Scientist: The target is a bacterial MBL fold metallo-hydrolase: MILETLEVGPLAVNCYVLGSRDGGEGVIIDPGDEPDEIMRVVKAHRLSGKIRYILATHGHFDHVGAAKRLKELTSAPFLIHKNDLELLDILEEQAGYFGCPEVEKPHVDRFVVDGDVISFDNIELRVAHTPGHSKGGVCYLTEDRVFVGDTLFAGSVGRTDFPGCSSEELANSIRSKLLSLGDGVKVYPGHGPTTTIGRERRSNPFLVGLRF

The starting binder is a nanobody, numbered sequentially along its chain: QVQLQESGGGLVQAGGSLRLSCAASGRTSSIELMGWFRKAPGKEREFVAAINLSDDEIYYADSVKGRFAFSRDNAKNTVYLQMNSLKPEDTAVYYCVAAFDGKESSSFGVVPVYWGQGTQVTVSS

This is the structural model for those sequences.
């Protein structure tokens, strides 16, 4: 499996380009900005014309800012959880809150829900609904990797101080959907370095004996 | 930005006591969690004790329950760890940690977490 990480945009969001193999089918996770750089990676692995899905972990502007342009460039559908539709309706307001450039709202082609399986060639991504940082936050999981957006980070967790967020809900999501995974499962967050479930279970200040 | 300054470490005989202090300075109004971790040679950093400042609930690692007591003063900018009945296994560098509630603008979706420089505790047999 091909996995390329790009830090994109002013908030340095991790965009993930997954491919089954060089010249195979692929997906793009959290295309926050810099669509031409994302497409350069897609083309370098010969995934052009074979991107099957553009996936969002949640509807914050820094994770979806290039989604409209990438839909145009790839003809791939854009998928997000329905509970984050209201975040897409206020993308300009979100960007303005952080002093960042305006982003265009993508049309949502399909909703993901908890338990969905998304496939490209022989690769399967399982969807886990993990609300708390947003109402529609999701993780995408393979057998040994999880793409968590802004639910869990190396040494931290997602913010829950925005309208509609819930620290209690985020804690429940991490406990039930992420901490149930094996210690060796690699965590691919929306910001910052990769980690593992085992490392965060043992040493993340928010997880060791604390609830939000 | 927050700065954490630990103090109170030192050398003590097994069965003895020490009291660690951690003073927070800077933008302390957003701190929601304060706690202690420790790192012994050849081991990963491990949790010791922490307080959730929103409800004053205190948590302890099983290895220190009944021996260590976490407290804070009324100013809420200083926390303490009273360590009693110390064992050689408690030998470590003890780190203070502070975590925010996510209101800091520099977090960009990530809750800020700050660590102290650490204070050495050595328990001789």
């Amino acid at each position: 499996m091909i996995l390329e990480t790009l830090e994109v945009g002013p908030l340095a969001v991790n965009c993930y380009v997954l491919g089954s193999r060089d010249g195979g089918e692929g997906v793009i996770i959290d295309p926050g900005d810099e669509p031409d750089e994302i497409m350069r990676v897609v083309k370098a692995h010969r995934l052009s014309g074979k991107i099957r899905y553009i996936l969002a972990t949640h509807g914050h502007f820094d994770h979806v800012g290039a989604a409209k342009r990438l839909k145009e460039l790839t003809s791939a559908p854009f998928l997000i959880h329905k509970n984050d539709l209201e975040l897409l309706d206020i993308l300009e307001e979100q960007a303005g809150y952080f002093g960042c450039p305006e982003v265009e709202k993508p049309h949502v082609d399909r909703f993901v829900v908890d338990g969905d399986v998304i496939s490209f060639d022989n690769i399967e991504l399982r969807v886990a609904h993990t609300p708390g940082h947003s109402k529609g936050g999701v993780c995408y999981l393979t057998e040994d990797r999880v793409f968590v957006g802004d639910t869990l980070f190396a040494g931290s967790v997602g913010r829950t101080d925005f309208p509609g967020c819930s620290s209690e809900e985020l804690a429940n999501s991490i406990r039930s959907k992420l901490l149930s995974l094996g210690d060796g499962v690699k965590v691919y967050p929306g910001h910052g370095p990769t980690t593992t479930i085992g490392r965060e279970r043992r040493s993340n200040p928010f997880l060791v004996g604390l609830r939000f | 930005q927050v700065q954490l300054q630990e103090s109170g470490g030192g050398l003590v005989q097994a069965g003895g006591s020490l009291r660690l202090s951690c003073a927070a300075s800077g933008r302390t109004s957003s701190i929601e969690l304060m706690g202690w971790f420790r790192k012994a040679p050849g081991k990963e950093r491990e949790f010791v004790a922490a307080i959730n400042l929103s409800d004053d609930e205190i948590y302890y690692a099983d290895s220190v329950k009944g021996r260590f007591a976490f407290s804070r003063d009324n100013a809420k900018n200083t926390v303490y760890l009273q360590m009693n009945s110390l064992k050689p296994e408690d030998t470590a560098v003890y780190y203070c940690v502070a975590a925010f509630d996510g209101k800091e603008s520099s977090s960009f979706g990530v809750v800020p977490v700050y660590w102290g420089q650490g204070t050495q505790v050595t328990v001789s047999s």

Where do they meet?

Colleague: The binder's CDR3 lies along the target loop from Phe153 to Phe162 and reaches Leu11, Phe98 and His191. Its framework and other loops cover the target stretch from Arg202 to Leu210. All structures and outcomes here are computed, and none is measured.

Scientist: The first step changes the binder's CDR3: glycine 109 to aspartate and valine 113 to leucine. What happens?

Colleague: The pair scores below the starting design. Originally, Gly109 makes a backbone hydrogen bond with target Arg159, and Val113 rests on target Phe206. The variant has no reliable pose, so neither mutation can be singled out.

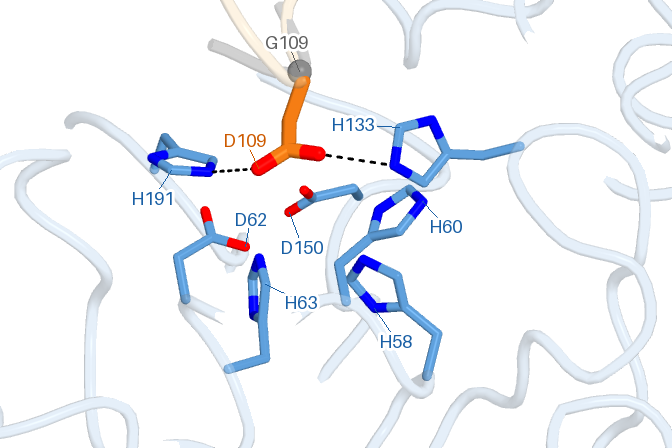
Glycine 109 to aspartate near target Asp62, Asp150 and His191, with the old side chain gray, the new one orange and target residues blue. Dashes in these pictures mark polar contacts in a single prediction; the text counts only contacts that most of the models share.

Scientist: What about serine 107 to glutamate with glycine 109 to threonine?

Colleague: They are predicted to diminish binding. Ser107 only grazes target Arg159 beforehand, and the variant's placement is too uncertain to show whether glutamate pairs with that arginine.

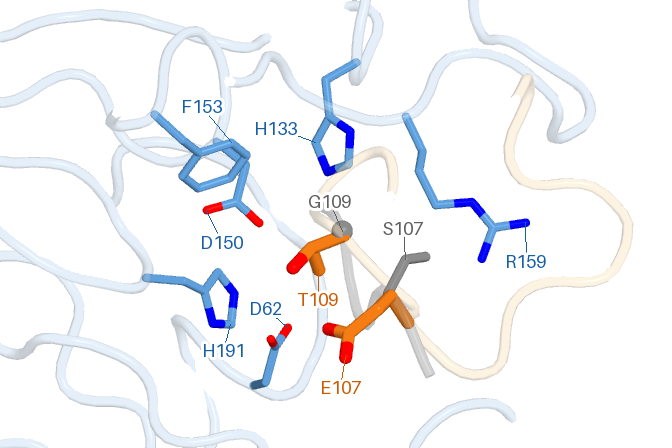
Serine 107 to glutamate and glycine 109 to threonine, with target Arg159 and His191.

Scientist: And glutamate 104 to leucine, also in CDR3?

Colleague: It is predicted to be deleterious. Glu104 has little contact with target Arg159, but its negative charge may complement the arginine. Without a dependable pose for the variant, that remains a guess.

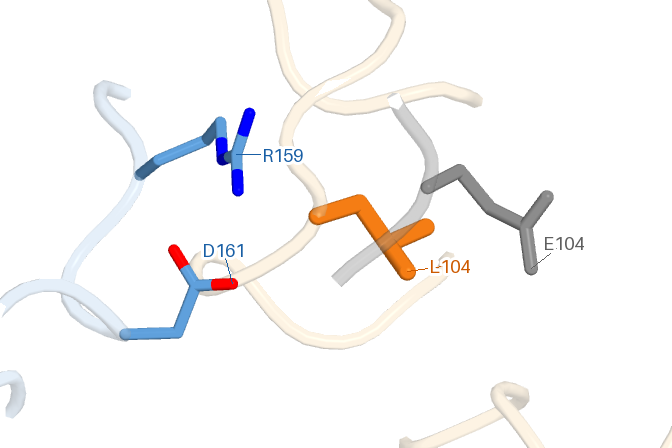
Glutamate 104 to leucine, laid onto the earlier design's pose, near target Arg159 and Asp161.

Scientist: How does valine 110 to glutamine fare?

Colleague: It is predicted to be neutral. This CDR3 valine sits against target Phe153 and His191. Glutamine keeps only Phe153, and binder Leu33 loses target Phe206, so some loss of packing seems tolerated.

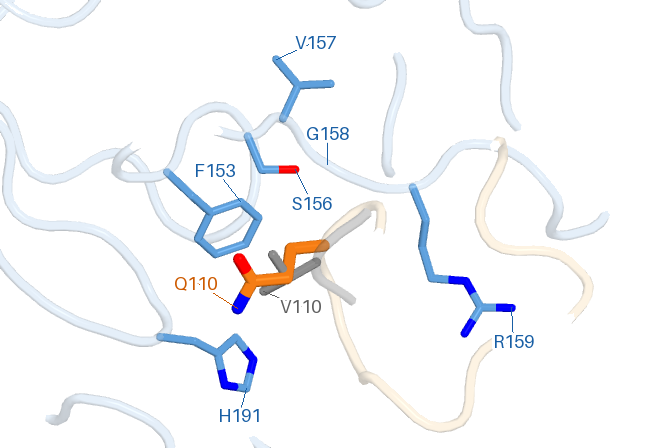
Valine 110 to glutamine beside target Phe153 and His191.

Scientist: Suppose we combine tyrosine 59 to phenylalanine, in CDR2, with glycine 109 to aspartate?

Colleague: Predicted affinity is about unchanged. Phe59 keeps target Leu210 but loses Gly209. Asp109 hydrogen-bonds to target His60, His133 and His191, yet sits near the like charges of Asp62 and Asp150, so attraction and repulsion may cancel. Binder Leu33 and Ala50 also lose some packing.

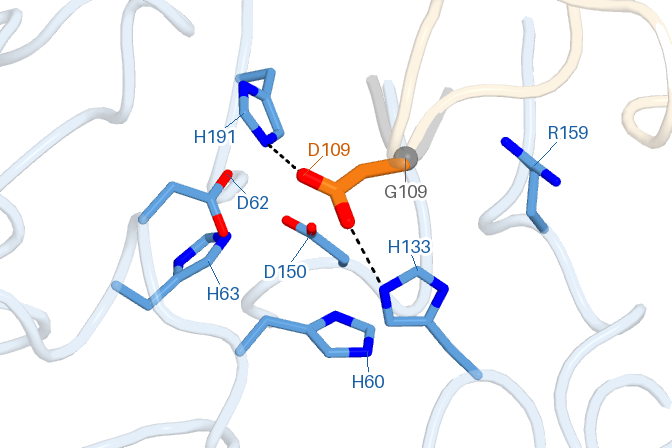
Glycine 109 to aspartate among target His60, Asp62, His133, Asp150 and His191.

Scientist: What does valine 111 to isoleucine do?

Colleague: It scores level with the starting design. Both residues tie CDR3 to target Ser156 and Val157 through backbone hydrogen bonds and lean on Val157, Arg159 and Phe206. Isoleucine also reaches Gly158, to no evident benefit.

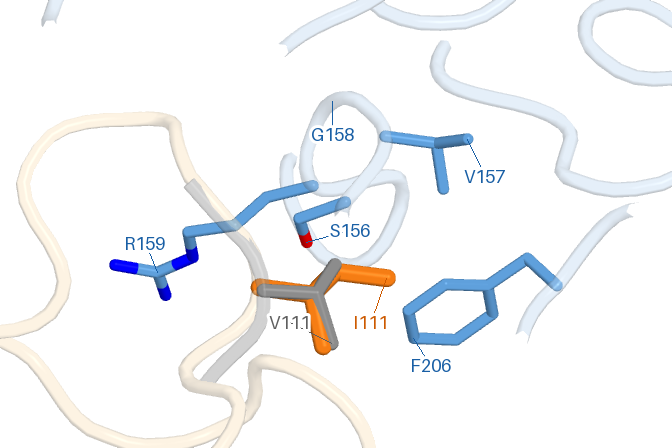
Valine 111 to isoleucine between target Val157, Gly158 and Phe206.

Scientist: And glycine 109 to threonine alone?

Colleague: The modelled interface deteriorates. Threonine keeps the backbone bond to target Arg159, presses against His133 and Asp150, and hydrogen-bonds to His191. However, binder Leu33 loses target Phe206, and Ala50 loses Leu210. A branched residue may fit this polar pocket awkwardly. We still keep the starting design.

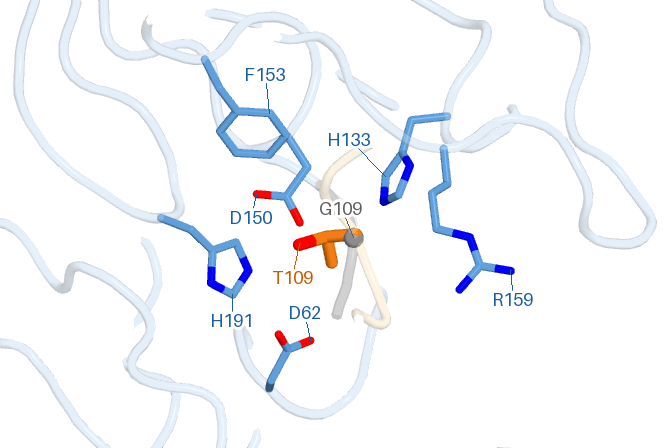
Threonine replacing glycine 109 near target His133, Asp150 and His191.

Scientist: What about asparagine 52 to glutamate with valine 111 to leucine?

Colleague: Together they are expected to enhance affinity greatly, making this the best design so far. In CDR2, Asn52 brushes target Arg211, while Glu52 has no lasting partner. Leu111 keeps the backbone bonds and adds target Gly158.

Elsewhere, binder Glu44 gains a salt bridge with target Arg199, Phe47 meets Arg211 and Val97 meets Pro205, while Leu33 and Ala50 lose packing. The binder may be settling differently, but neither mutation can take the credit alone.

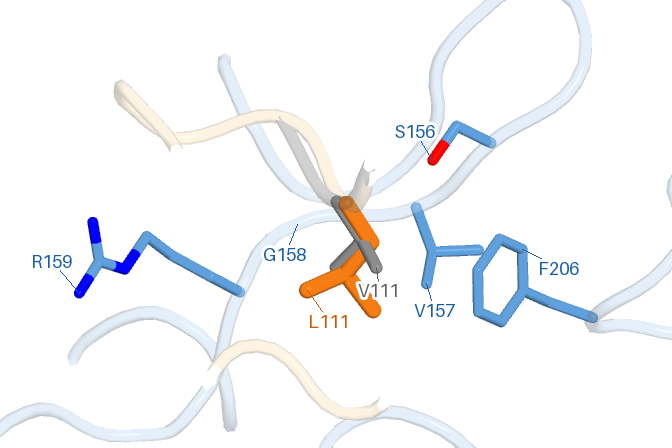
Valine 111 to leucine with target Val157, Gly158, Arg159 and Phe206.

Scientist: Building on that, how does phenylalanine 108 to proline do?

Colleague: It is predicted to boost binding, and we carry it forward. Proline retains the contacts with target Leu11 and Phe98 and adds His191, while binder Ser105 gains a hydrogen bond to target Arg159 involving the backbone. Proline restricts backbone rotation, so it may hold CDR3 in a suitable shape.

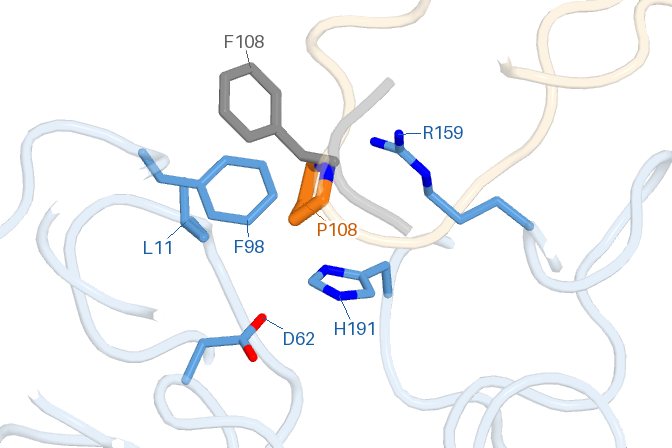
Phenylalanine 108 to proline beside target Leu11, Phe98 and His191.

Scientist: And serine 105 to tyrosine with glycine 109 to arginine?

Colleague: That scores below the best design so far. Arg109 forms a salt bridge with target Asp62 and a hydrogen bond to His60. But Tyr105 loses serine's bond to target Arg159, and binder Val110 comes away from His191. Either mutation could be responsible.

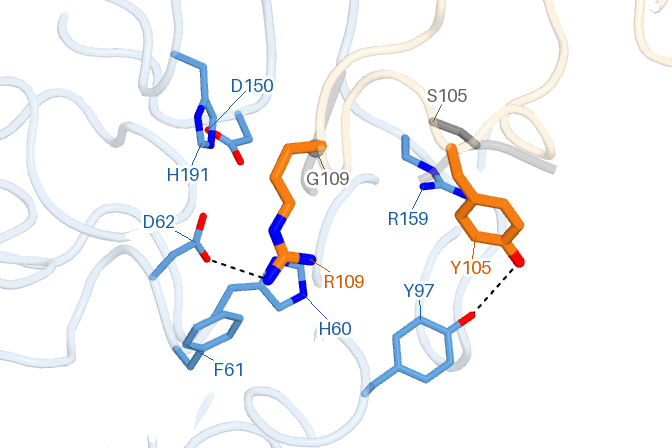
Serine 105 to tyrosine and glycine 109 to arginine, with target His60, Asp62 and Arg159.

Scientist: Back in CDR2, what about tyrosine 59 to isoleucine?

Colleague: It is expected to reduce affinity. Tyrosine lies against target Gly209, whereas isoleucine touches Arg211, which binder Phe47 no longer contacts. A flat ring may cover this surface better than a branched chain does.

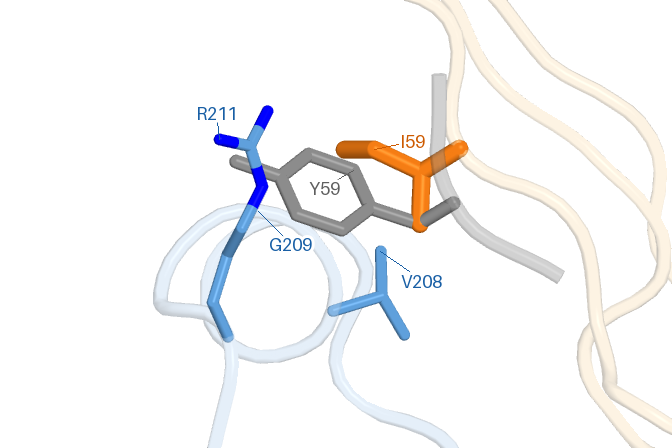
Tyrosine 59 to isoleucine near target Gly209 and Arg211.

Scientist: How does CDR3 take glycine 102 to arginine?

Colleague: The modelled interface deteriorates. The backbone bond to target Arg159 survives, but two positive side chains now sit close together and probably repel. Binder Glu44 also loses its salt bridge with target Arg199.

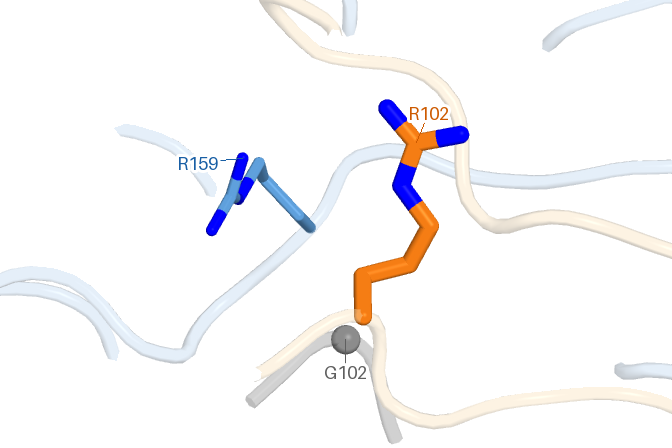
Glycine 102 to arginine next to target Arg159.

Scientist: What comes of leucine 111 to tryptophan?

Colleague: It is predicted to be strongly deleterious. Tryptophan keeps the backbone bonds, hydrogen-bonds to the backbone of target Gly158 and extends to Thr160 and Asp161. Binder Lys103 and Pro108 gain hydrogen bonds too. These contacts don't explain the drop, though the large ring may strain the fit.

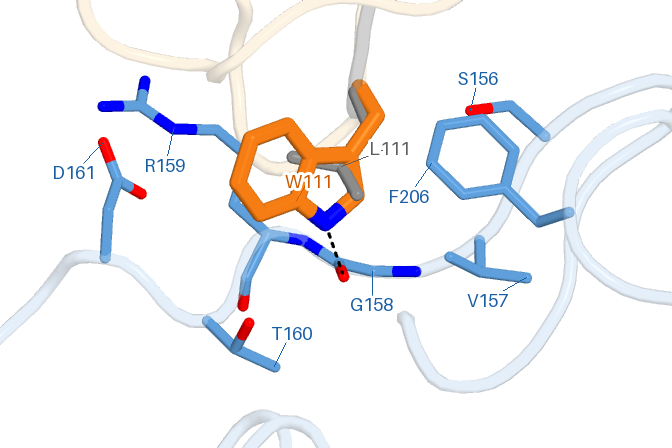
Leucine 111 to tryptophan along target Ser156 to Asp161.

Scientist: And leucine 111 to glutamine?

Colleague: That is predicted to be neutral, so leucine stays. Glutamine preserves the backbone bonds and the packing on target Gly158, Arg159 and Phe206, and adds a hydrogen bond to the Gly158 backbone. Moderate size seems to matter more here than hydrophobicity.

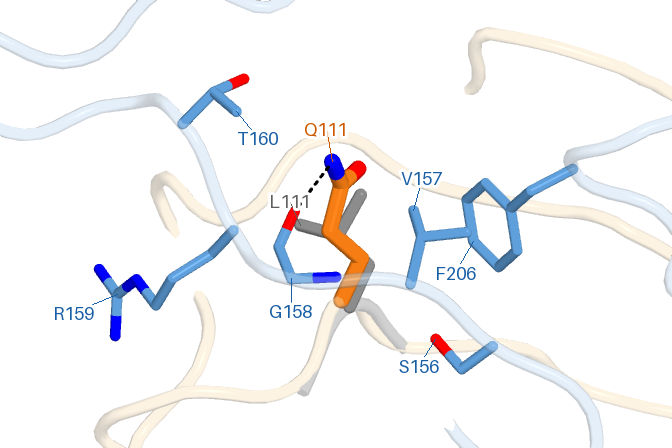
Leucine 111 to glutamine beside target Gly158, Arg159 and Phe206.

Scientist: What does glycine 109 to glutamate give?

Colleague: It is predicted to diminish binding. Glutamate hydrogen-bonds to target His60 and His133 but brings its charge near Asp62 and Asp150. Binder Leu33 and Tyr59 gain packing, while Ser105 loses target Arg159 and Val110 loses His191. Being longer than aspartate, glutamate may disturb the loop more.

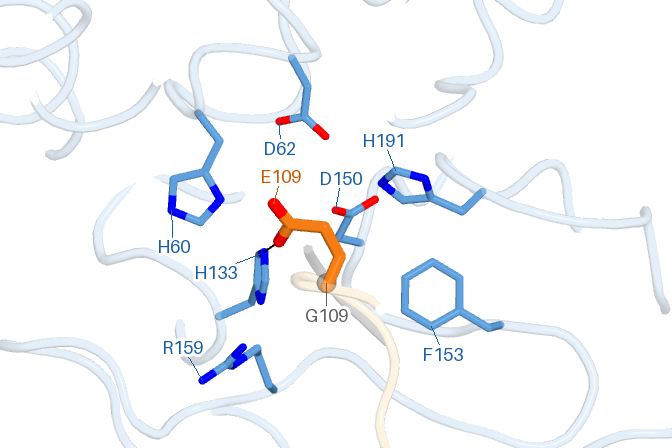
Glycine 109 to glutamate among target His60, Asp62, His133 and Asp150.

Scientist: How about valine 113 to alanine?

Colleague: The modelled interface improves, and this becomes the best design so far. Alanine still touches target Phe206, and binder Leu33, in CDR1, gains target Val208. The smaller side chain may let the surfaces sit closer.

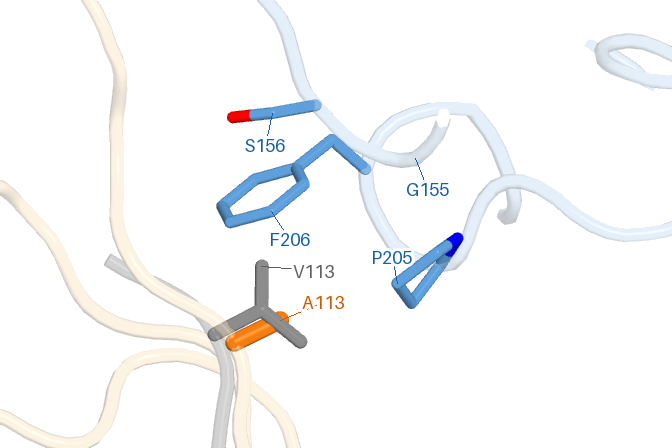
Valine 113 to alanine near target Pro205 and Phe206.

Scientist: And glutamate 32 to threonine, in CDR1, with lysine 103 to proline, in CDR3?

Colleague: They score about the same, so neither is kept. Position 32 has no persistent target contact either way. Lys103 skims target Asp161, whereas proline nestles against Arg159 and Asp161. Binder Glu44 gains a salt bridge with target Arg202, but Gly102 and Ser105 lose their bonds to Arg159, perhaps cancelling the gains.

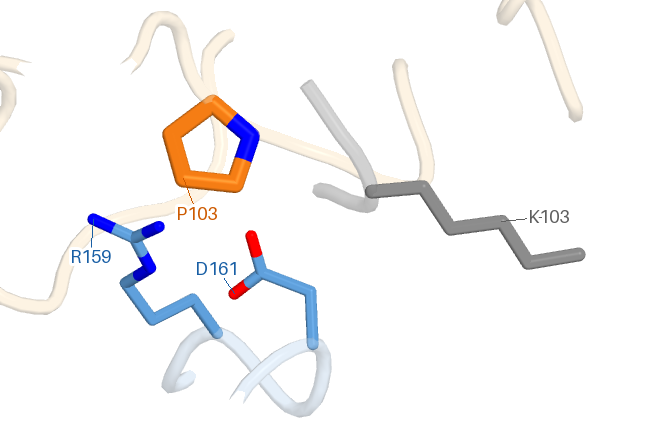
Lysine 103 to proline near target Arg159 and Asp161, with the old binder laid onto the new pose.

Scientist: What happens with alanine 113 to methionine?

Colleague: It is expected to reduce affinity sharply. Alanine fits against target Phe206, while the methionine variant cannot be placed reliably. Limited room is a plausible reason, consistent with alanine scoring above valine and with the earlier result for the pair containing leucine here.

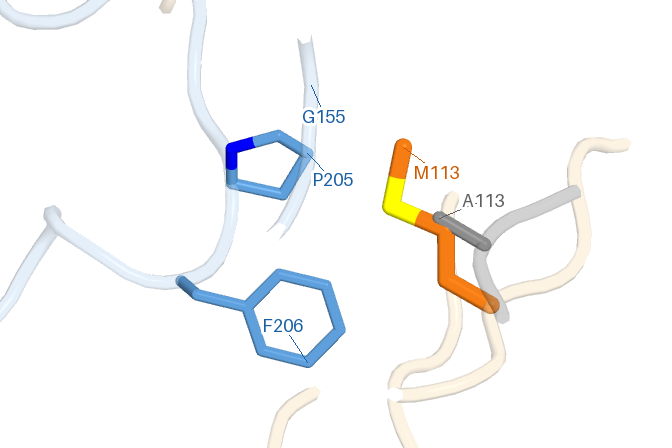
Alanine 113 to methionine near target Gly155, Pro205 and Phe206.

Scientist: Which design comes out best overall?

Colleague: The one combining asparagine 52 to glutamate, phenylalanine 108 to proline, valine 111 to leucine and valine 113 to alanine. It scores far above the start, with a confidently predicted interface.

Its sequence is: QVQLQESGGGLVQAGGSLRLSCAASGRTSSIELMGWFRKAPGKEREFVAAIELSDDEIYYADSVKGRFAFSRDNAKNTVYLQMNSLKPEDTAVYYCVAAFDGKESSSPGVLPAYWGQGTQVTVSS

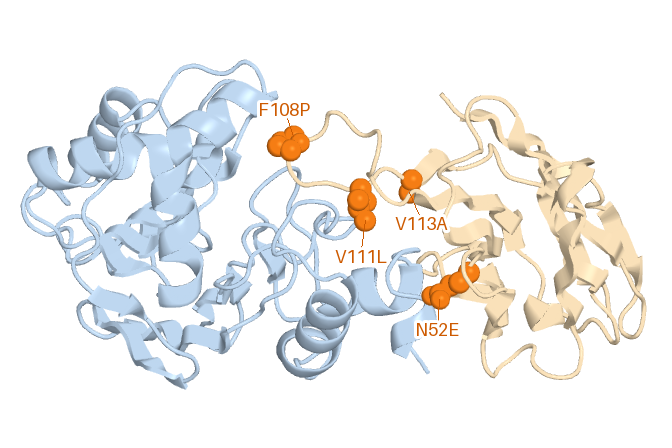
The final complex, with the target pale blue, the binder pale orange and side chains that differ from the start as orange spheres.

Scientist: So what does this target want from a binder?

Colleague: The predictions favor a CDR3 held by backbone hydrogen bonds: binder Gly102, Ser105, Ser107 and Gly109 to target Arg159, and Leu111 to Ser156 and Val157. They favor proline at 108 against target Leu11 and Phe98, a medium side chain such as leucine or glutamine at 111, and a small one at 113 against Phe206. Position 110 accepts valine or glutamine beside target Phe153.

Around that loop, binder Leu33, Phe37, Phe47, Val97, Ala99, Trp115 and an aromatic residue at 59 cover the target's largely hydrophobic patch at Pro205, Phe206, Val208 and Phe212, while Glu44 pairs with target Arg199.

The predictions argue against bulk at binder positions 111 and 113, positive charge at 102, and trading Glu104 for leucine. They also favor leaving glycine at 109, since no variant that fills the target's histidine and aspartate pocket scores above the design it comes from, despite the added contacts.